The target was a DUF4032 domain-containing protein from an unclassified member of the Spirochaetota, and the sequence used may represent just one domain. Its binding site was mostly helical, a hydrophobic surface interspersed with charged residues and bordered by a loop near the N-terminus.

Target sequence: MDFFGATMKCFNLKDEIDAVIKEILDYKWLESEKAGHDIGMSRAAREWINSYYDEWFHYNCERFLDENHSKRSHSV

The starting minibinder, 72 residues long: EETIMDKFKKFLRKAKNKESAGEALIEFLRDLLDYLDENPAFKYLPISLSPIIKGVKKVIKKIEEEEEEEEQ

A model of the two together, with the target as the first chain:
């Protein structure tokens, strides 16, 4: 069980997919600028997934839960 | 015409290769978006991307472990 406190409600899977793709594209753009060349989609996806997805999902999963209002919200 | 199952199988084949695994995931995610747009009844499912992502991480981690073993 990787879900903390989750009731196995429905996820808006489409919104999660959109958000993940956006995060990877943003990462790719930023890291390519630092590198001085395009690092490529494959490298960007691997690096972001390996380094950031679990943390990102932990902080963002509430955005995708159906009607599951903020049990964890301590900021907005 | 490829079904979503055919596209998932293609993803699994590409995901076995470290260099293509990240790109394969993105390609599959875009195909899945198209599928969900065509089938709005599945807009809300009791699953997230976590199992798919975890699978990709395992492939990448396995390849990295093999590279470390060769170093020794």
């Amino acid at each position: 069980m990787d879900f903390f406190g989750a009731t196995m409600k429905c996820f808006n899977l489409k919104d999660e997919i959109d958000a993940v793709i956006k995060e990877i594209l943003d990462y790719k753009w930023l890291e390519s600028e630092k590198a001085g060349h395009d690092i490529g989609m494959s490298r960007a996806a691997r690096e972001w997934i390996n380094s950031y997805y679990d943390e990102w999902f932990h902080y963002n999963c509430e955005r995708f839960l159906d009607e599951n209002h903020s049990k964890r919200s301590h900021s907005v | 015409e490829e079904t979503i199952m055919d596209k998932f199988k293609k993803f699994l084949r590409k995901a076995k290769n470290k260099e293509s695994a990240g790109e394969a995931l993105i390609e599959f995610l875009r195909d899945l978006l198209d599928y969900l747009d065509e089938n709005p009844a599945f807009k809300y499912l009791p699953i997230s991307l976590s199992p798919i992502i975890k699978g990709v991480k395992k492939v990448i981690k396995k390849i990295e472990e093999e590279e470390e073993e060769e170093e020794q």

The binder's second helix laid L29, L32 and L33 against target I17, and its third placed L49 among target L13, E16, I17 and V20. In the connecting loop, binder L45 formed a backbone hydrogen bond with target F11.

All structures and binding outcomes here came from computation, not experiment. Each design applied swaps to the best binder so far, called the parent, and only improvements were carried forward.

## Design 1

K18Q+P46D was predicted to be deleterious. Binder K18 had rested against target R46, while loop residue P46 grazed target M8, K9 and C10. The variant could not be placed reliably, leaving it unclear which swap did the damage.

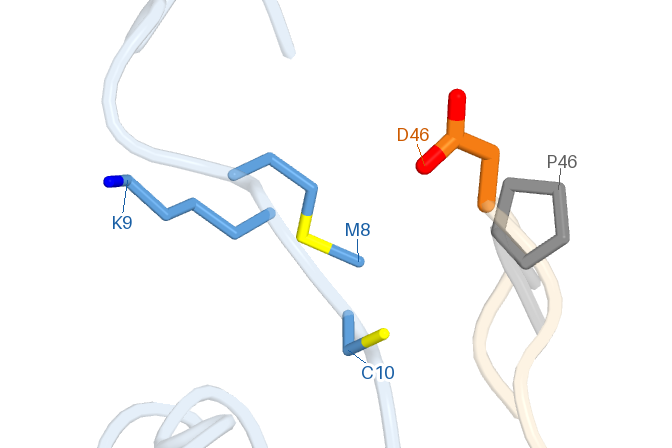
P46D beside target M8, K9 and C10, with the old side chain gray, the new one orange and target residues blue. Only one of the repeated predictions is pictured each time, with dashes for its possible hydrogen bonds; the discussion ignores those that don't recur across predictions.

## Design 2

With L29Y+L33F+L45V, the modelled interface deteriorated sharply. Binder L29 had covered target I17 and I21, L33 had lain along target K14, I17 and D18, and L45 had supplied the loop's backbone bond. No dependable pose emerged. The aromatic pair may have fitted poorly, or the β-branched valine may have disturbed the loop.

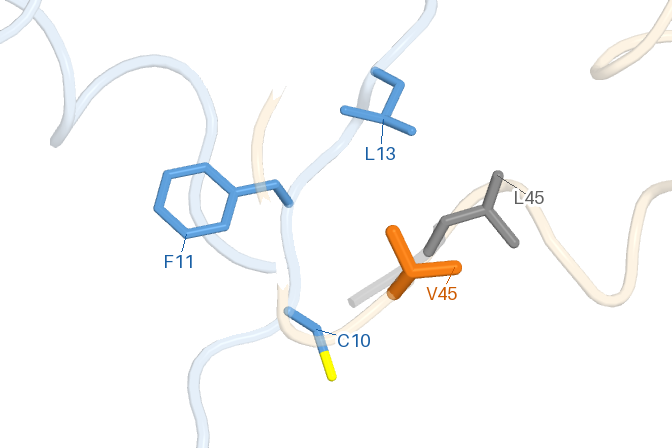
L45V with target C10, F11 and L13.

## Design 3

L45P+L49N was inferior by the score, and its binding mode was uncertain. Proline lacks an amide hydrogen and restricts the backbone, which might have upset the pairing with target F11. Asparagine, meanwhile, put a polar group where binder L49 had met target L13, I17 and V20.

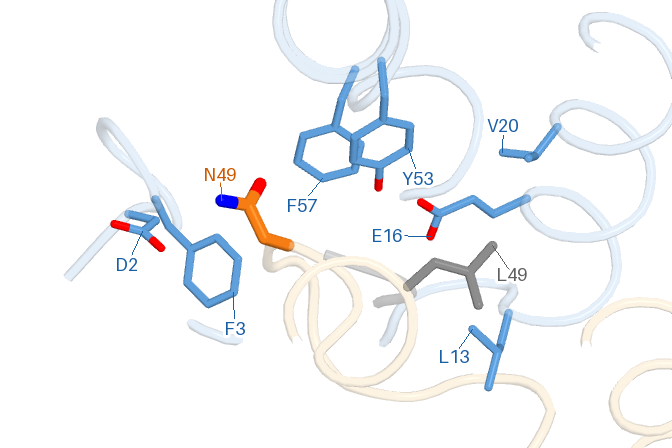
L49N, overlaid on the parent's pose, near target L13, E16, V20 and Y53.

## Design 4

K18E+L32I+I53V+K57R was expected to reduce affinity. Binder E18 gained a salt bridge to target R46, and R57 kept the bridge to target D54 while hydrogen bonding to the backbone of target I49. Binder I32 and V53 retained their predecessors' partners. These contacts looked favorable and did not explain the decline.

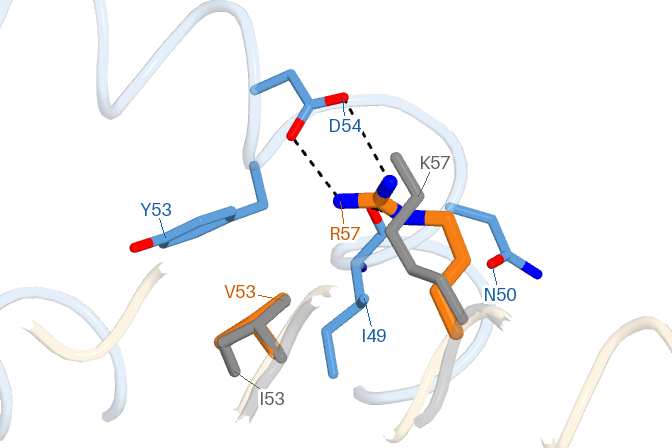
K57R and I53V facing target I49, N50, Y53 and D54.

## Design 5

L29E+L33M was predicted to be strongly deleterious. No convincing complex was obtained, but a carboxylate at binder position 29 would probably be costly to bury against target I17 and I21. Any effect of the methionine could not be separated out.

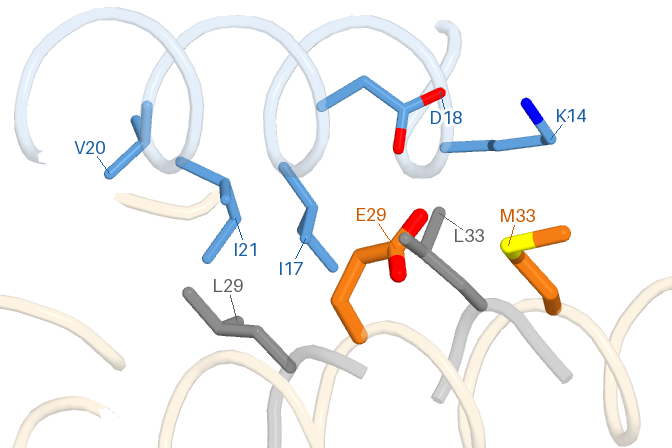
L29E and L33M alongside target K14, I17, D18 and I21.

## Design 6

L32V+S48K+K57N+I60W was predicted to be neutral, so the parent stayed. Binder W60 spread across target A45, R46 and I49, whereas K48 lost the serine's contact with target F57. Binder N57 gave up the bridge to target D54 and hydrogen bonded to target N50, while binder K54 took over that bridge. V32 still met target I17. Gains and losses may have cancelled.

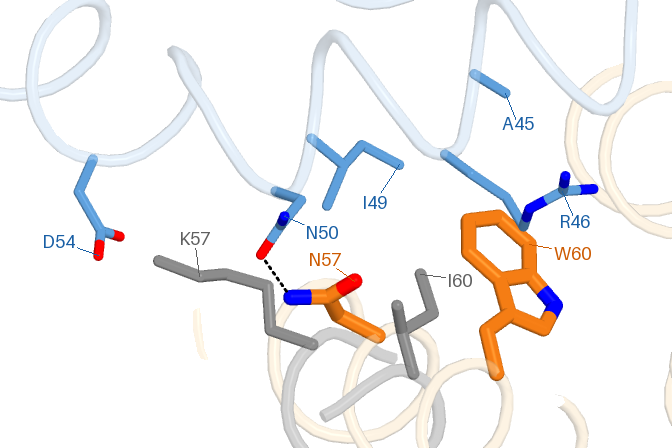
K57N and I60W with target A45, R46, I49, N50 and D54.

## Design 7

The modelled interface deteriorated with Y44R+L49F+E64Q. Binder Y44 had leaned on target N12 and D66, while E64 had no consistent partner. The variant's placement was unresolved, though a rigid phenylalanine ring may have been awkward in the space binder L49 had occupied.

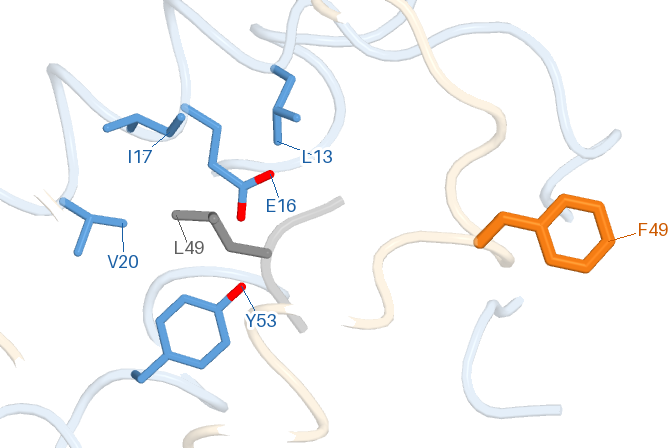
L49F, superimposed on the parent's pose, among target L13, E16, I17 and V20.

## Design 8

L49K alone was expected to reduce affinity, and it yielded no trustworthy pose. This isolated binder position 49 as sensitive. The likely cost was introducing a charge among target L13, I17 and V20, for which nearby target E16 apparently could not compensate.

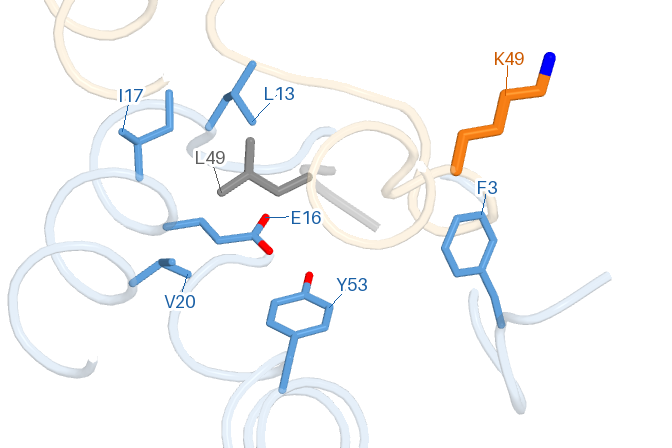
L49K, laid onto the parent's pose, near target L13, E16, I17 and V20.

## Design 9

E23D+L25Q+K54E scored as inferior to the parent. Binder L25 had contacted target I49, E23 had only skimmed target S42, and K54 had no regular contact. Losing the hydrophobic leucine was a plausible cause, but there was no reliable model of the complex to support it.

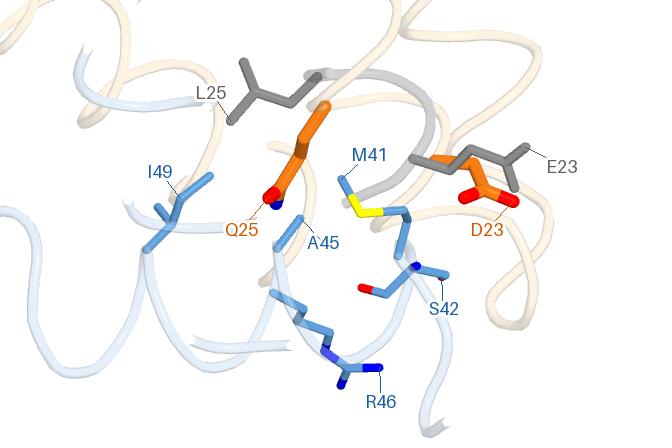
L25Q and E23D beside target M41, S42, A45 and I49.

## Design 10

K18T was expected to enhance affinity, and the variant became the parent. Binder T18 stayed against target R46 and added backbone hydrogen bonds with target S42 and R46. Elsewhere, binder L25 reached target A45, binder S50 settled against target Y53, and the backbones of binder K43 and target L13 paired. A short, uncharged residue beside the arginine may have let the whole binder seat more closely.

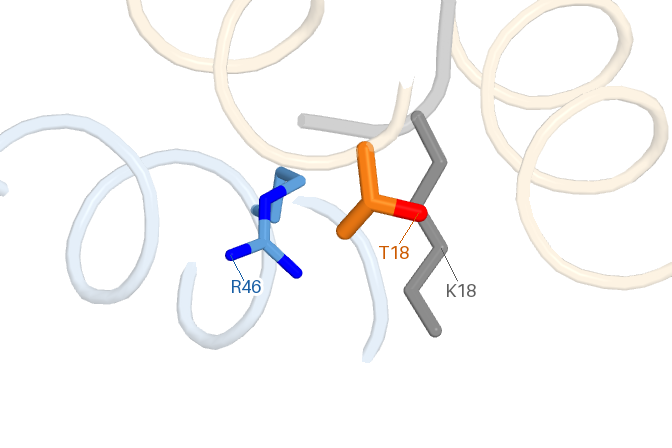
K18T next to target R46.

## Design 11

E19I+Y44F+P46A was far inferior by the score. Binder I19 lost the backbone hydrogen bond to target S42, and F44 touched target C10 and N12 but lacked the tyrosine's hydrogen bond to N12 and its contact with target D66. A46 remained peripheral. Binder T18 and L25 also lost some packing, suggesting a loosening beyond the swapped residues.

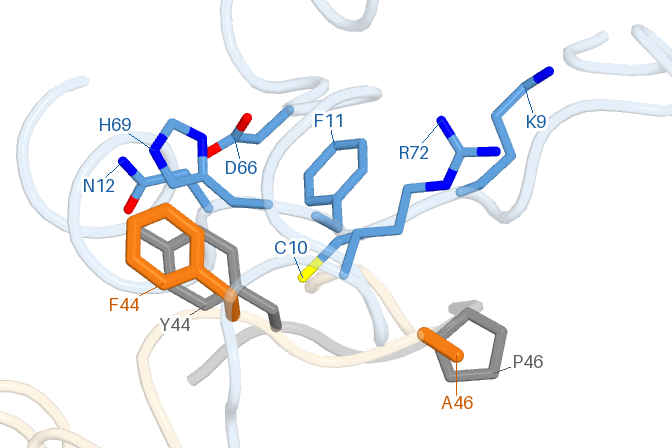
Y44F and P46A with target K9, C10, N12 and D66.

## Design 12

With I47F+E64Q, the modelled interface improved, and both swaps were kept. Binder F47 only brushed target F11 and L13, but its neighbor L45 now nestled against L13. Q64 gave up the salt bridge that E64 made to target R46 in this parent, and binder E19 formed one instead. The benefit may therefore have been indirect, and neither swap could be credited alone.

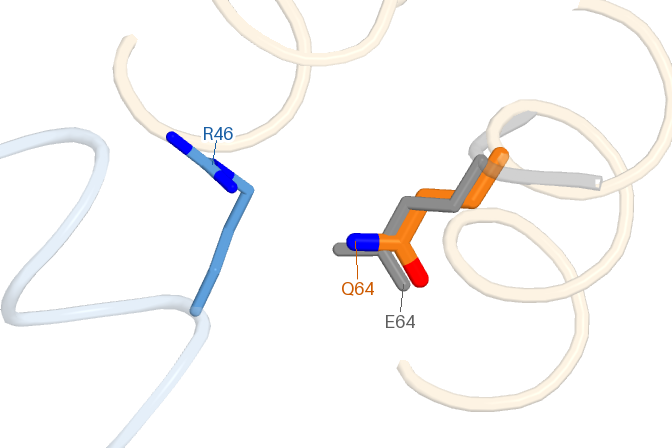
E64Q beside target R46.

## Design 13

I60L+E68A left predicted affinity essentially unchanged and was not adopted. Leucine met target R46 as isoleucine had, and binder position 68 made no lasting contact with either side chain.

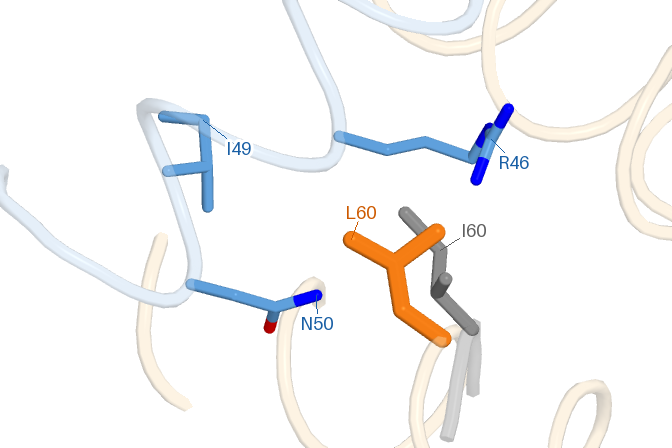
I60L near target R46, I49 and N50.

## Design 14

L33R+D37E+K43Q+Y44V was predicted to be beneficial, and the set was carried forward. Binder R33 retained the leucine's contacts and extended to target I21, plausibly using its long aliphatic stem. Q43 kept the backbone bond to target L13 while shifting its side-chain contact from target N12 to K14. E37 preserved the salt bridge with target K14, and V44 still met target N12 and D66. The gain belonged to the combination.

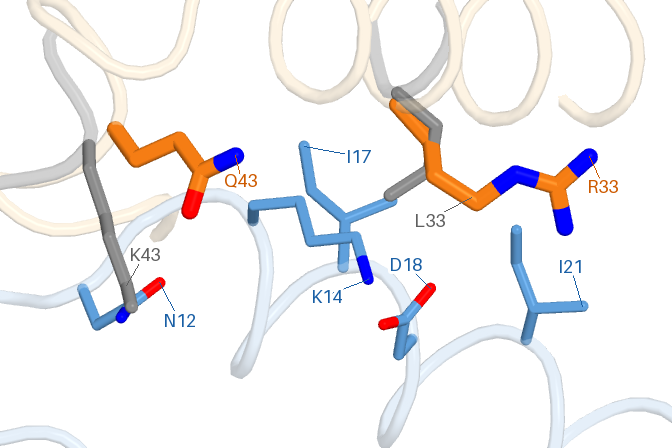
L33R and K43Q with target N12, K14, I17, D18 and I21.

## Design 15

E23I+I26F+E71N was superior by the score and replaced the parent. Binder F26 kept target I24 and M41, released target A45 and reached target I21 and L25, while binder I23 added contact with target M41. N71 had no stable partner. Binder R33 gained a salt bridge to target D18 as E19 lost its bridge to target R46. Fuller coverage of this hydrophobic patch probably helped, although no swap was tested alone.

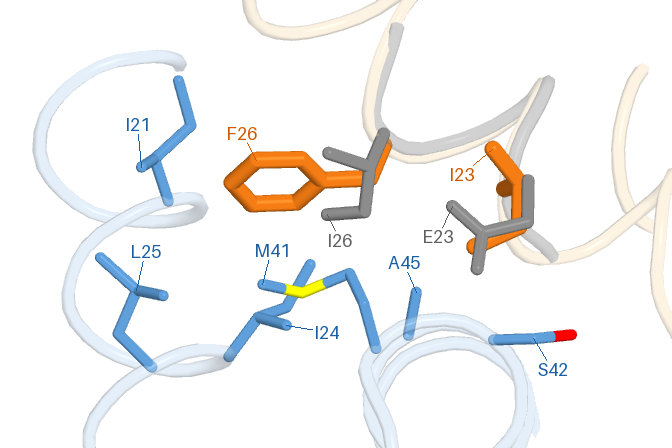
I26F and E23I against target I21, I24, L25, M41 and S42.

## Design 16

G22A+I23L+L25N+F47K was expected to reduce affinity greatly, and no clear binding mode emerged. Binder L25 had covered target A45 and I49, a nonpolar surface likely to suit asparagine poorly. Alanine might also have crowded the target helix near binder G22, and the other swaps could have contributed.

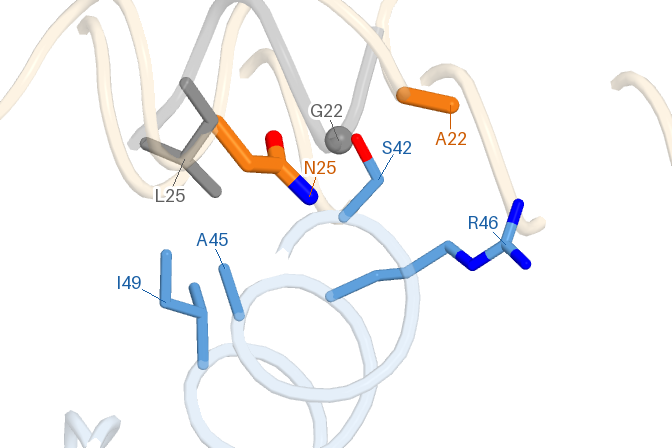
L25N and G22A facing target S42, A45, R46 and I49.

## Design 17

The modelled interface deteriorated severely with I4Q+I23A+L29M+L36E. Binder L36 had rested on target L13 and K14, I4 had grazed target L13, I23 had covered target M41 and S42, and L29 had met target I21. Diminished hydrophobic contact at several points was a reasonable guess, but the variant could not be positioned with confidence.

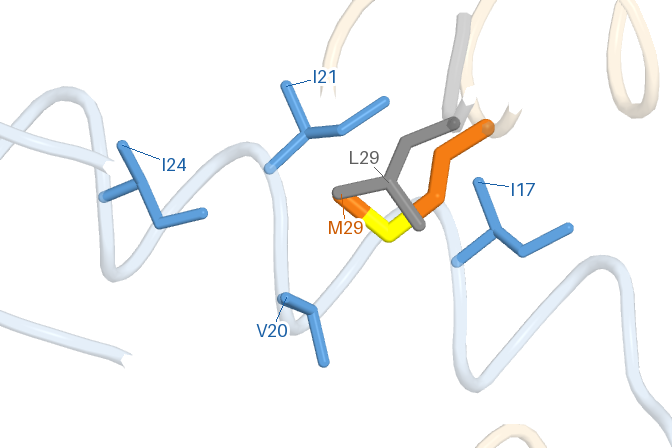
L29M among target I17, V20, I21 and I24.

## Design 18

L29F+L32Q+L49M+I60L scored about level with the parent, which was retained. Binder F29 extended from target I21 to target V20, I24 and I49, and binder M49 kept the leucine's partners except target V20. Q32 still touched target I17, and L60 met target R46. Possibly offsetting the wider coverage, binder R33 lost target I17 and its bridge to target D18, and binder S50 lost its packing against target Y53.

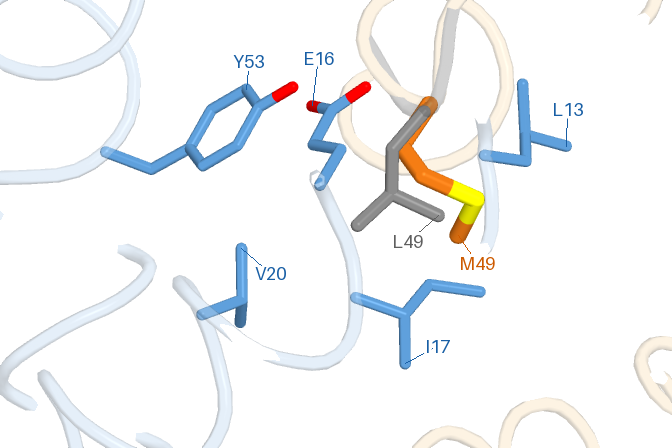
L49M with target L13, E16, I17 and V20.

## Design 19

L25M+F26Y+R33E+K57V was predicted to be highly deleterious. Binder E33 put a negative charge beside target D18, probably replacing attraction with repulsion, and V57 could not bridge to target D54. Binder Y26 lost target I24, although M25 kept the leucine's contacts. The hydrogen bond between binder S50 and target Y53 also disappeared, so several losses may have added up.

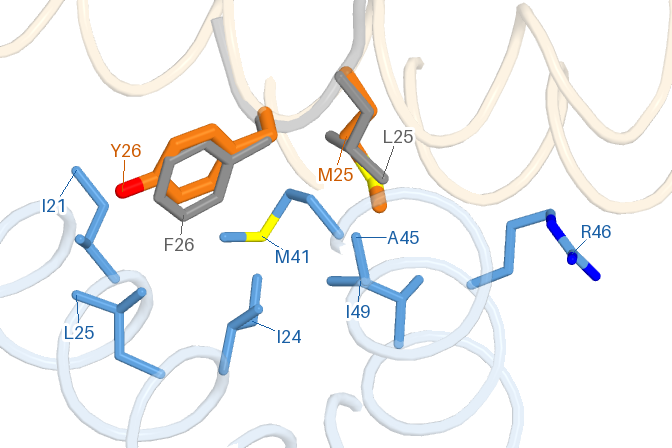
F26Y and L25M near target I21, I24, M41, A45 and I49.

## What the predictions favored

The best binder was design 15, far superior to the start by the score and with a confidently modelled interface. It carried K18T+E23I+I26F+L33R+D37E+K43Q+Y44V+I47F+E64Q+E71N.

Final sequence: EETIMDKFKKFLRKAKNTESAGIALFEFLRDLRDYLEENPAFQVLPFSLSPIIKGVKKVIKKIQEEEEEENQ

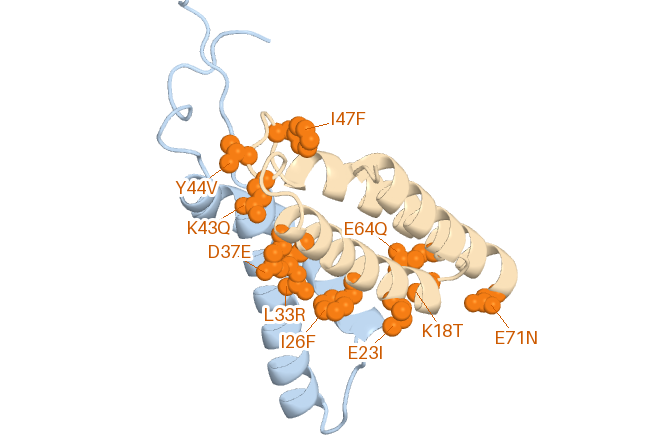
The final complex, with the target pale blue, the binder pale orange and side chains that differ from the start as orange spheres.

The predictions favored a hydrophobic center, with binder I23 and F26 around target M41, L29 on target I21, and binder L25 and I53 on target I49. Binder L36, L45 and L49 gathered around target L13. Position 49 appeared to need a nonpolar, nonaromatic side chain, with methionine tolerated in one combination.

Around that center, they favored threonine at binder position 18, the only improvement isolated to a single swap. The best model also set long, positive side chains at binder positions 33 and 57 opposite target D18 and D54, and paired the backbone of binder Q43 and L45 with target L13 and F11. Binder positions 32 and 60 seemed more permissive.

The clearest thing to avoid was lysine at binder position 49. With less certainty, because the swaps came in groups, the predictions also disfavored asparagine or phenylalanine there, polar residues at binder position 25, and acidic residues at binder positions 29, 33 and 36.